The target is acylphosphatase from Bacteria candidate phyla.

Target sequence: MKTYEILVKGYVQGVGFRYFVQRLAKKIGVKGYVKNLYSGDVLIIAQGENFQLEDFLKRVKTEHPYAEVNEMLIKEIQSSEFDDFTIEY

Starting nanobody, numbered sequentially along its chain: QVQLVESGGGSVQAGGSLRLSCAASGQTIILLLMGWFRQAPGKEREGVAALDTLDGRTYYADSVKGRFTVSLDNAKNTVYLQMNSLKPEDTALYYCAAARLFTIRALSPSKYDYWGQGTQVTVSA

Computed backbone of the complex, before any changes:
Amino acid sequence: MKTYEILVKGYVQGVGFRYFVQRLAKKIGVKGYVKNLYSGDVLIIAQGENFQLEDFLKRVKTEHPYAEVNEMLIKEIQSSEFDDFTIEY
Amino acid sequence: QVQLVESGGGSVQAGGSLRLSCAASGQTIILLLMGWFRQAPGKEREGVAALDTLDGRTYYADSVKGRFTVSLDNAKNTVYLQMNSLKPEDTALYYCAAARLFTIRALSPSKYDYWGQGTQVTVSA
């Protein structure tokens, strides 16, 4: 089990991206949260097994019909366990 | 930490082919933007090809489009550069590089965090 901090840049706010990320995470079994940042970026904290996180990251980058993911920065972090995937404000 | 080791360089006549390999250790390449760069003597390092491992997108310099192909083998944690129809101007030290930042500016050396030692490619007329 690992935890990633993911900073997503592009046209990613105002298009339902956080809801899409939450639905995807729940489908795959990834825990954590997603949050819009003041900068216009989206922050994702994602926790799960390697195969879950790989599938999640690929789909976050590619599957939203209206978002444009221009950059993603992925860092492994230390974290306590999450039990759900939430939208944070 | 990622260590990158290039191999497959050598000498070849113009029109020939070479396949470069970049073996990665310390981390899986499926979470990295993988790039190939080259530097001829007295010139700046330039981007040749890159592979976004998350979405499968490839990037090529105009000078190599249609001749070079980047690919990967996840099981071997290795990225390849197939170089066909080689020209004397392809002569350079070729480097493998990796980045944690996935970006569409994939041929910019400044976007890459980890670098190999390089493998020499020499193309004679």

Every structure and binding outcome here is a computer prediction, and none has been measured in the lab.

Let's talk about D52F, in the binder's CDR2. It is predicted to help binding greatly, and this candidate becomes the reference. D52 forms a salt bridge with the target's K61, whereas F52 packs against that lysine, whose long hydrocarbon stem can suit an aromatic ring. The pose also shifts: in CDR1, the binder's T28, I30 and L32 gain contacts with the target's K2, Y4 and I74, respectively, while some others lapse. The benefit may therefore extend beyond the ring itself.

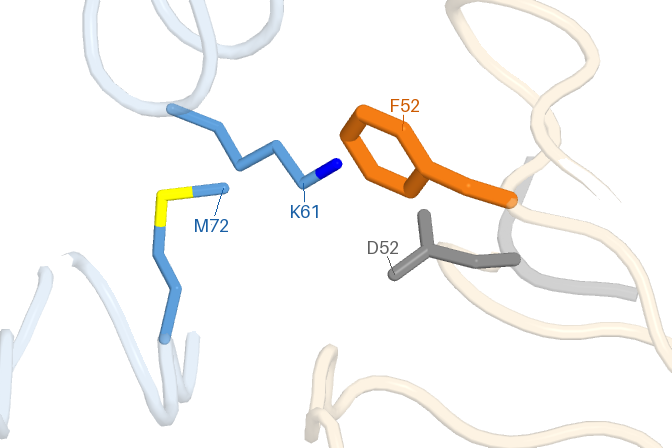
D52F near the target's K61 and M72, with the old side chain gray, the new one orange and target residues blue. Each close-up shows one of several predicted models, with close polar atoms joined by dashes; the text follows the consensus of the predictions, so the two can differ.

With F52Q in place, the binder is predicted to underperform the reference by a wide margin, so F52 stays. Glutamine keeps no steady contact where the ring lay against the target's K61, and the binder's I30 and L54 both leave the target's E54. A flexible polar side chain seems a poor substitute for a broad nonpolar face.

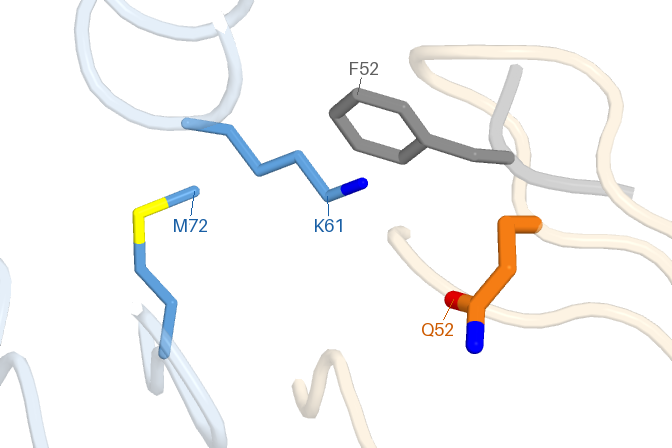
F52Q near the target's K61 and M72.

For the CDR3 pair R100D/I104V, the computed verdict is detrimental, and neither swap is kept. The binder's R100 makes a backbone-to-backbone hydrogen bond with the target's I74, which D100 only grazes. V104 preserves isoleucine's backbone bond and packing with the target's N70. The binder's R105 gains a salt bridge to the target's E71 as L101 loses its packing there. The lost contacts may matter, but the swaps cannot be judged separately.

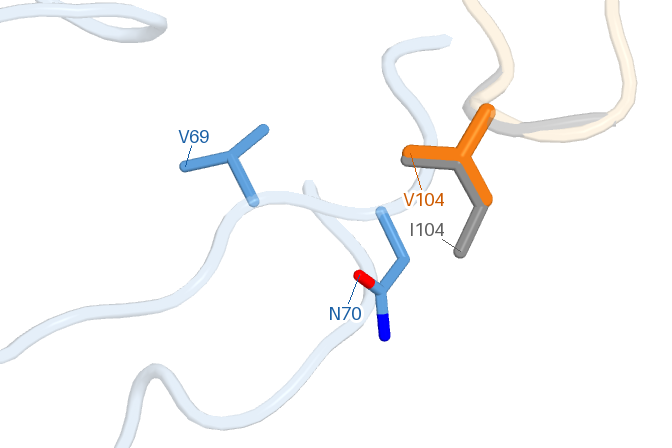
I104V near the target's V69 and N70.

If R57K/R100H were made, predicted binding would improve, so this candidate becomes the reference. In CDR2, the binder's R57 holds a positive charge close to the target's K61, while K57 hardly meets it. H100 retains the backbone bond to the target's I74. Reduced repulsion is a plausible explanation, although neither swap can be credited alone.

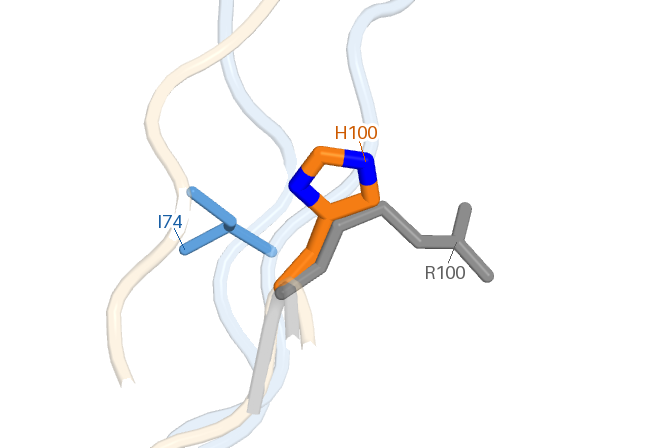
R100H near the target's I74.

Checked in silico, L101Y looks like a major downgrade and is set aside. Tyrosine keeps leucine's packing on the target's E71 and L73 and adds a hydrogen bond to E71. However, the binder's neighboring H100 loses its backbone bond to the target's I74. The larger ring may disturb how CDR3 lies along this strand.

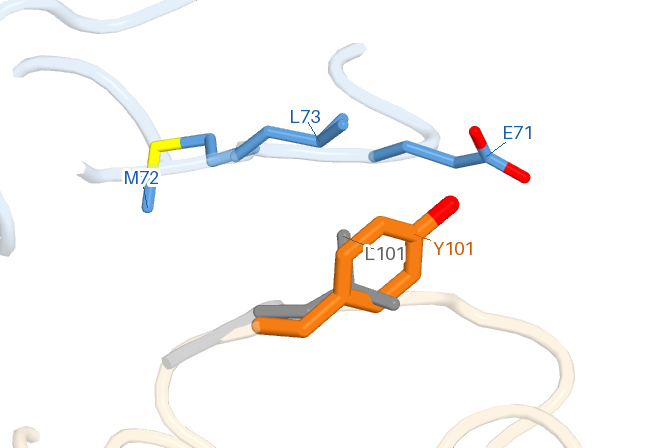
L101Y near the target's E71, M72 and L73.

The modelled grip of the L54N candidate loosens sharply, so leucine stays. The binder's L54 rests on the target's helix at E54, L57 and K58. Asparagine trades all that for a hydrogen bond to the target's K61, which the binder's F52 stops packing against. Despite its charged residues, this patch appears to favor nonpolar cover.

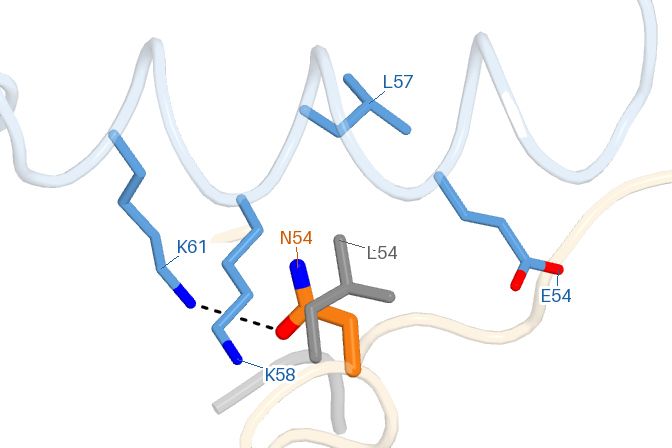
L54N near the target's E54, L57, K58 and K61.

Let's talk about L54Y. It is predicted to hurt binding badly, leaving the reference unchanged. Tyrosine still packs on the target's E54 and K58 and forms hydrogen bonds with both, but it loses the target's L57. Since asparagine also gives up that contact, leucine's fit against this hydrophobic residue may be worth more than added polar bonds.

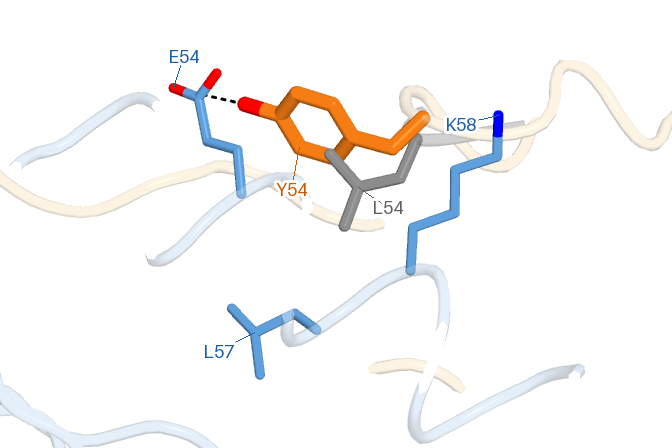
L54Y near the target's E54, L57 and K58.

With I29E in CDR1, the binder is expected to fall far short of the reference, and the swap is dropped. I29 packs on the target's Y4, K75 and E76, while glutamate merely brushes the target's K2. The binder's I30 also gains the target's Y4 but loses E54. A negative charge may be unwelcome near the target's acidic E76.

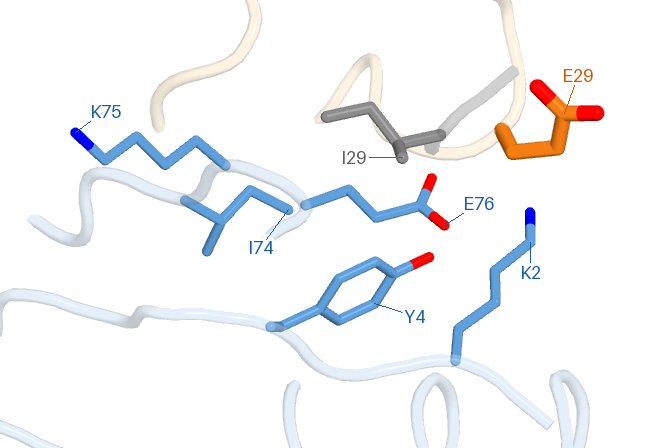
I29E near the target's K2, Y4, I74, K75 and E76.

For F102T, the computed verdict is strongly detrimental, so F102 remains. This CDR3 ring packs against the target's K61, N70, E71 and M72, spanning helix and strand. Threonine keeps the K61 contact and the backbone bond to M72, and even adds a hydrogen bond to that backbone. It loses the remaining packing, however, which suggests that it is too small for the site.

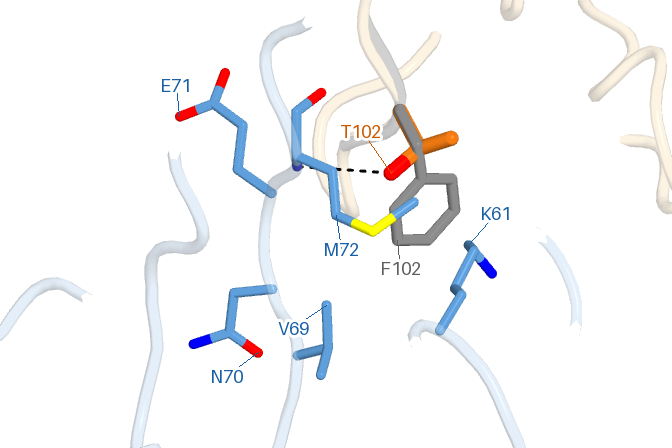
F102T near the target's K61, V69, N70, E71 and M72.

If L101W were made, predicted binding would be severely compromised, so the reference stands. Tryptophan packs on the target's E71 and L73 as leucine does, but the backbone bond between the binder's H100 and the target's I74 disappears. This echoes tyrosine and points to a poor fit for bulky rings.

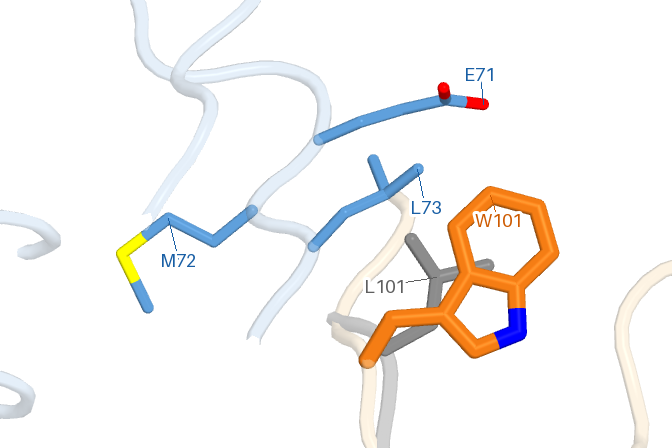
L101W near the target's E71, M72 and L73.

Checked in silico, F52W looks like a downgrade and is not kept. Tryptophan maintains the packing on the target's K61 and also reaches M72. The contacts do not explain the setback, though the larger ring may fit less comfortably than phenylalanine.

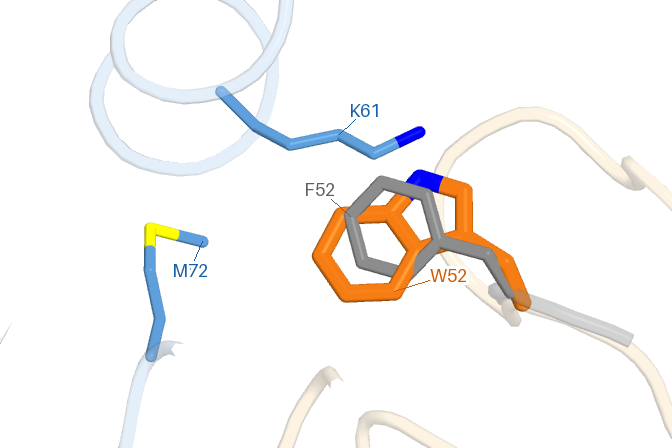
F52W near the target's K61 and M72.

The modelled grip of the K111N candidate neither tightens nor loosens appreciably, and the reference keeps its CDR3 lysine. Asparagine abandons the salt bridge to the target's E71, and the binder's T103 loses its hydrogen bond there, while F52 picks up the target's M72. The salt bridge seems dispensable, perhaps because water competes well for these charges.

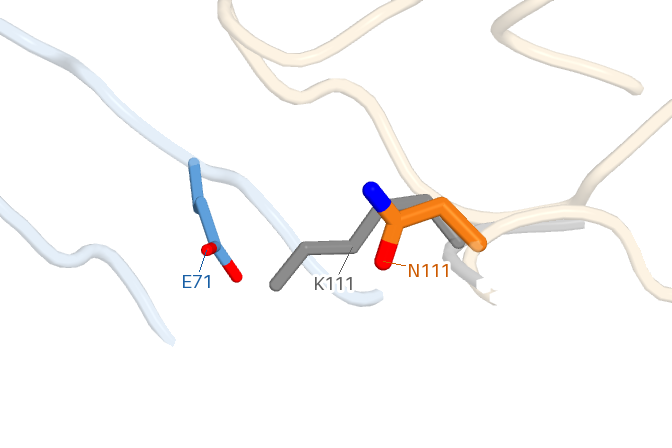
K111N near the target's E71.

Let's talk about T28S/I104P. The pair is predicted to hurt binding greatly and is discarded. S28 loses the hydrogen bond that the binder's T28 makes with the target's K2, and CDR1 packing rearranges. P104 loses isoleucine's backbone bond and packing with the target's N70. Proline has no backbone NH to donate, making it a reasonable suspect, but its effect is not isolated.

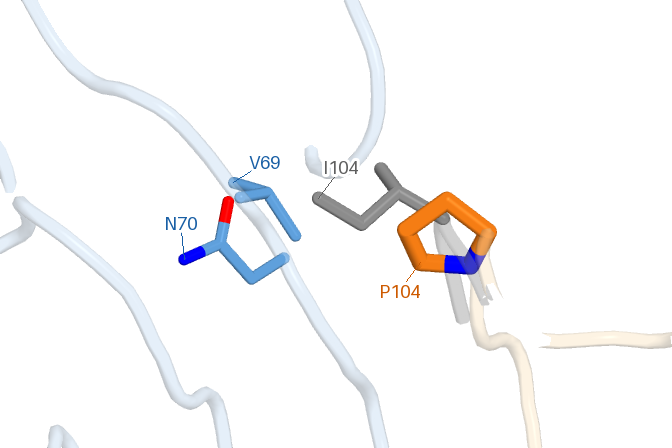
I104P near the target's V69 and N70.

With T103K in place, the binder is predicted to trail the reference badly, so threonine stays. The binder's T103 packs against the target's E71 and hydrogen bonds to it. Lysine might seem a natural partner for glutamate, yet this candidate yields no reliable bound structure. Crowding by the longer side chain is possible, but the cause remains uncertain.

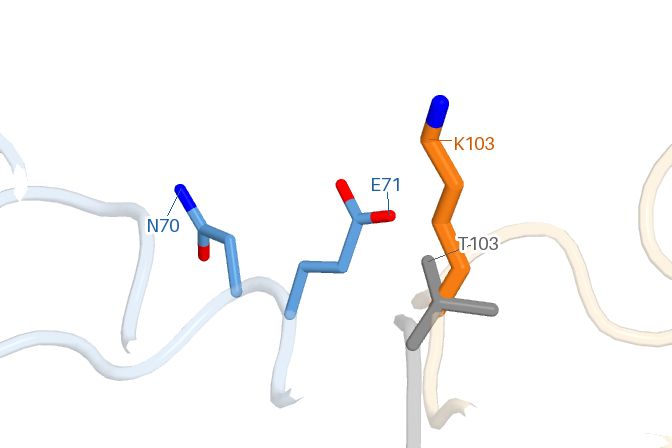
T103K near the target's N70 and E71.

For I29G, the computed verdict is beneficial, and this candidate becomes the reference. Glycine gives up isoleucine's packing on the target's Y4, K75 and E76, and the binder's T28 loses its bond to K2. In exchange, the binder's I30 gains the target's Y4, L57 and I74. A small, flexible residue probably lets its neighbor settle into this hydrophobic patch. It also suggests that glutamate's trouble at position 29 goes beyond lost isoleucine contacts.

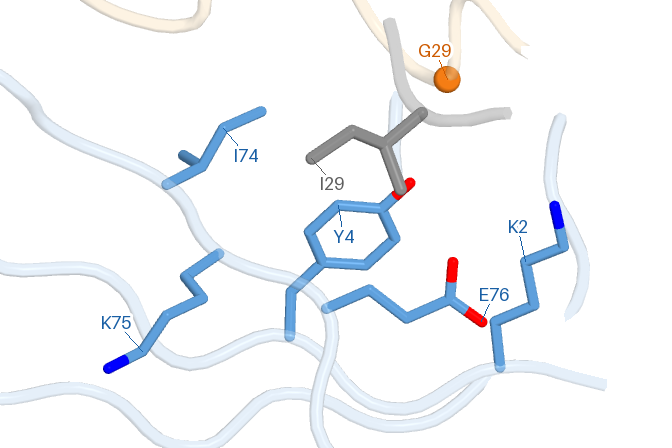
I29G near the target's K2, Y4, I74, K75 and E76.

If I30L were made, predicted binding would be compromised, so I30 is retained. Leucine still packs on the target's Y4, E54 and I74 but misses L57, and the binder's L101 slips off the target's E71. The two side chains are isomers, so the position of the branch appears to matter more than size.

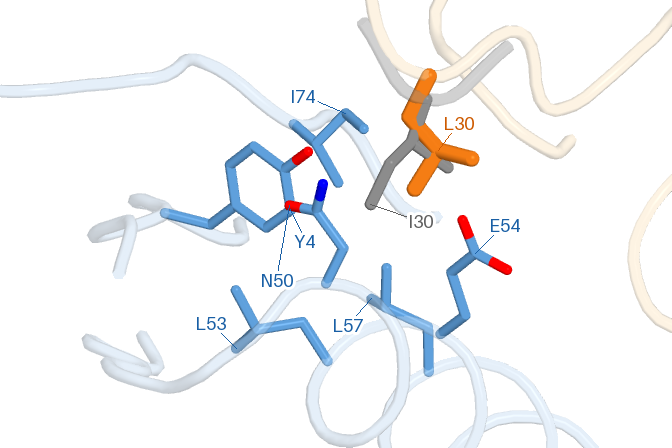
I30L near the target's Y4, N50, L53, E54, L57 and I74.

Checked in silico on the reference that now carries G29, L101Y looks like a downgrade and is left out. Tyrosine again packs on the target's E71 and L73 and hydrogen bonds to E71. This time the binder's T103 and K111 lose their contacts with E71. The details differ, but each ring tried here seems to unsettle neighboring interactions.

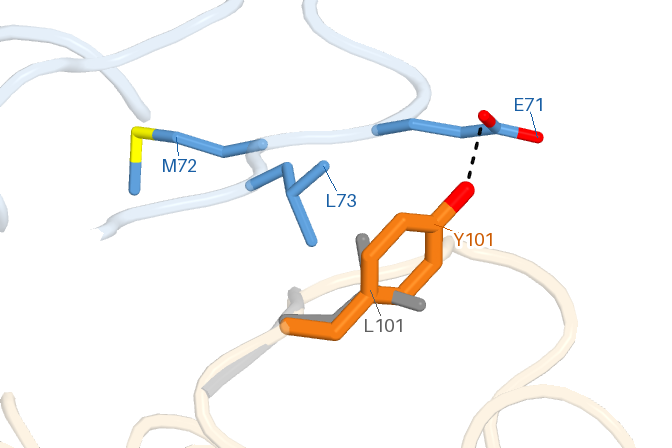
L101Y near the target's E71, M72 and L73.

The best design overall carries I29G/D52F/R57K/R100H. It is predicted to bind far better than the starting nanobody, with a confidently modelled interface.

Final sequence: QVQLVESGGGSVQAGGSLRLSCAASGQTGILLLMGWFRQAPGKEREGVAALFTLDGKTYYADSVKGRFTVSLDNAKNTVYLQMNSLKPEDTALYYCAAAHLFTIRALSPSKYDYWGQGTQVTVSA

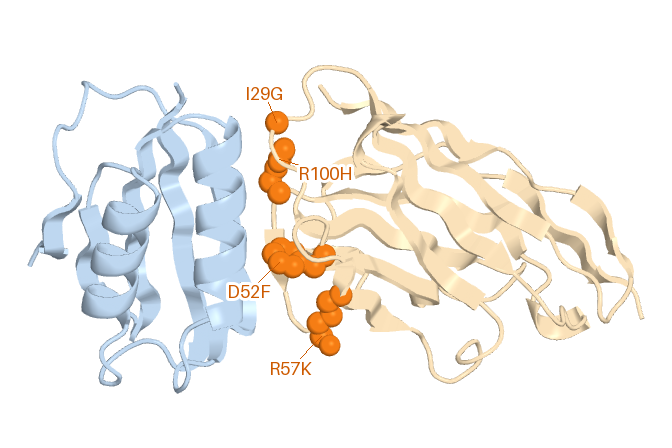
The whole final complex, with the target pale blue, the binder pale orange and side chains that differ from the start as orange spheres.

Against this target, the predictions favor well-fitted nonpolar side chains across its helix and adjoining strands. The binder's position 30 prefers isoleucine, reaching the target's Y4, E54, L57 and I74, with glycine beside it at 29. In CDR2, phenylalanine at 52 suits the target's K61, and leucine at 54 covers the target's E54, L57 and K58.

In CDR3, the binder's H100, F102 and I104 form backbone bonds with the target's I74, M72 and N70, respectively. Along this stretch, the predictions favor leucine at binder position 101, phenylalanine at 102 and a compact threonine at 103, while the salt bridge from K111 appears optional. They disfavor bulky rings at 101, tryptophan or polar residues at 52, glutamate at 29, lysine at 103 and, less certainly, proline at 104. Above all, they argue against trading close packing for an extra hydrogen bond, as happens at binder positions 54 and 102.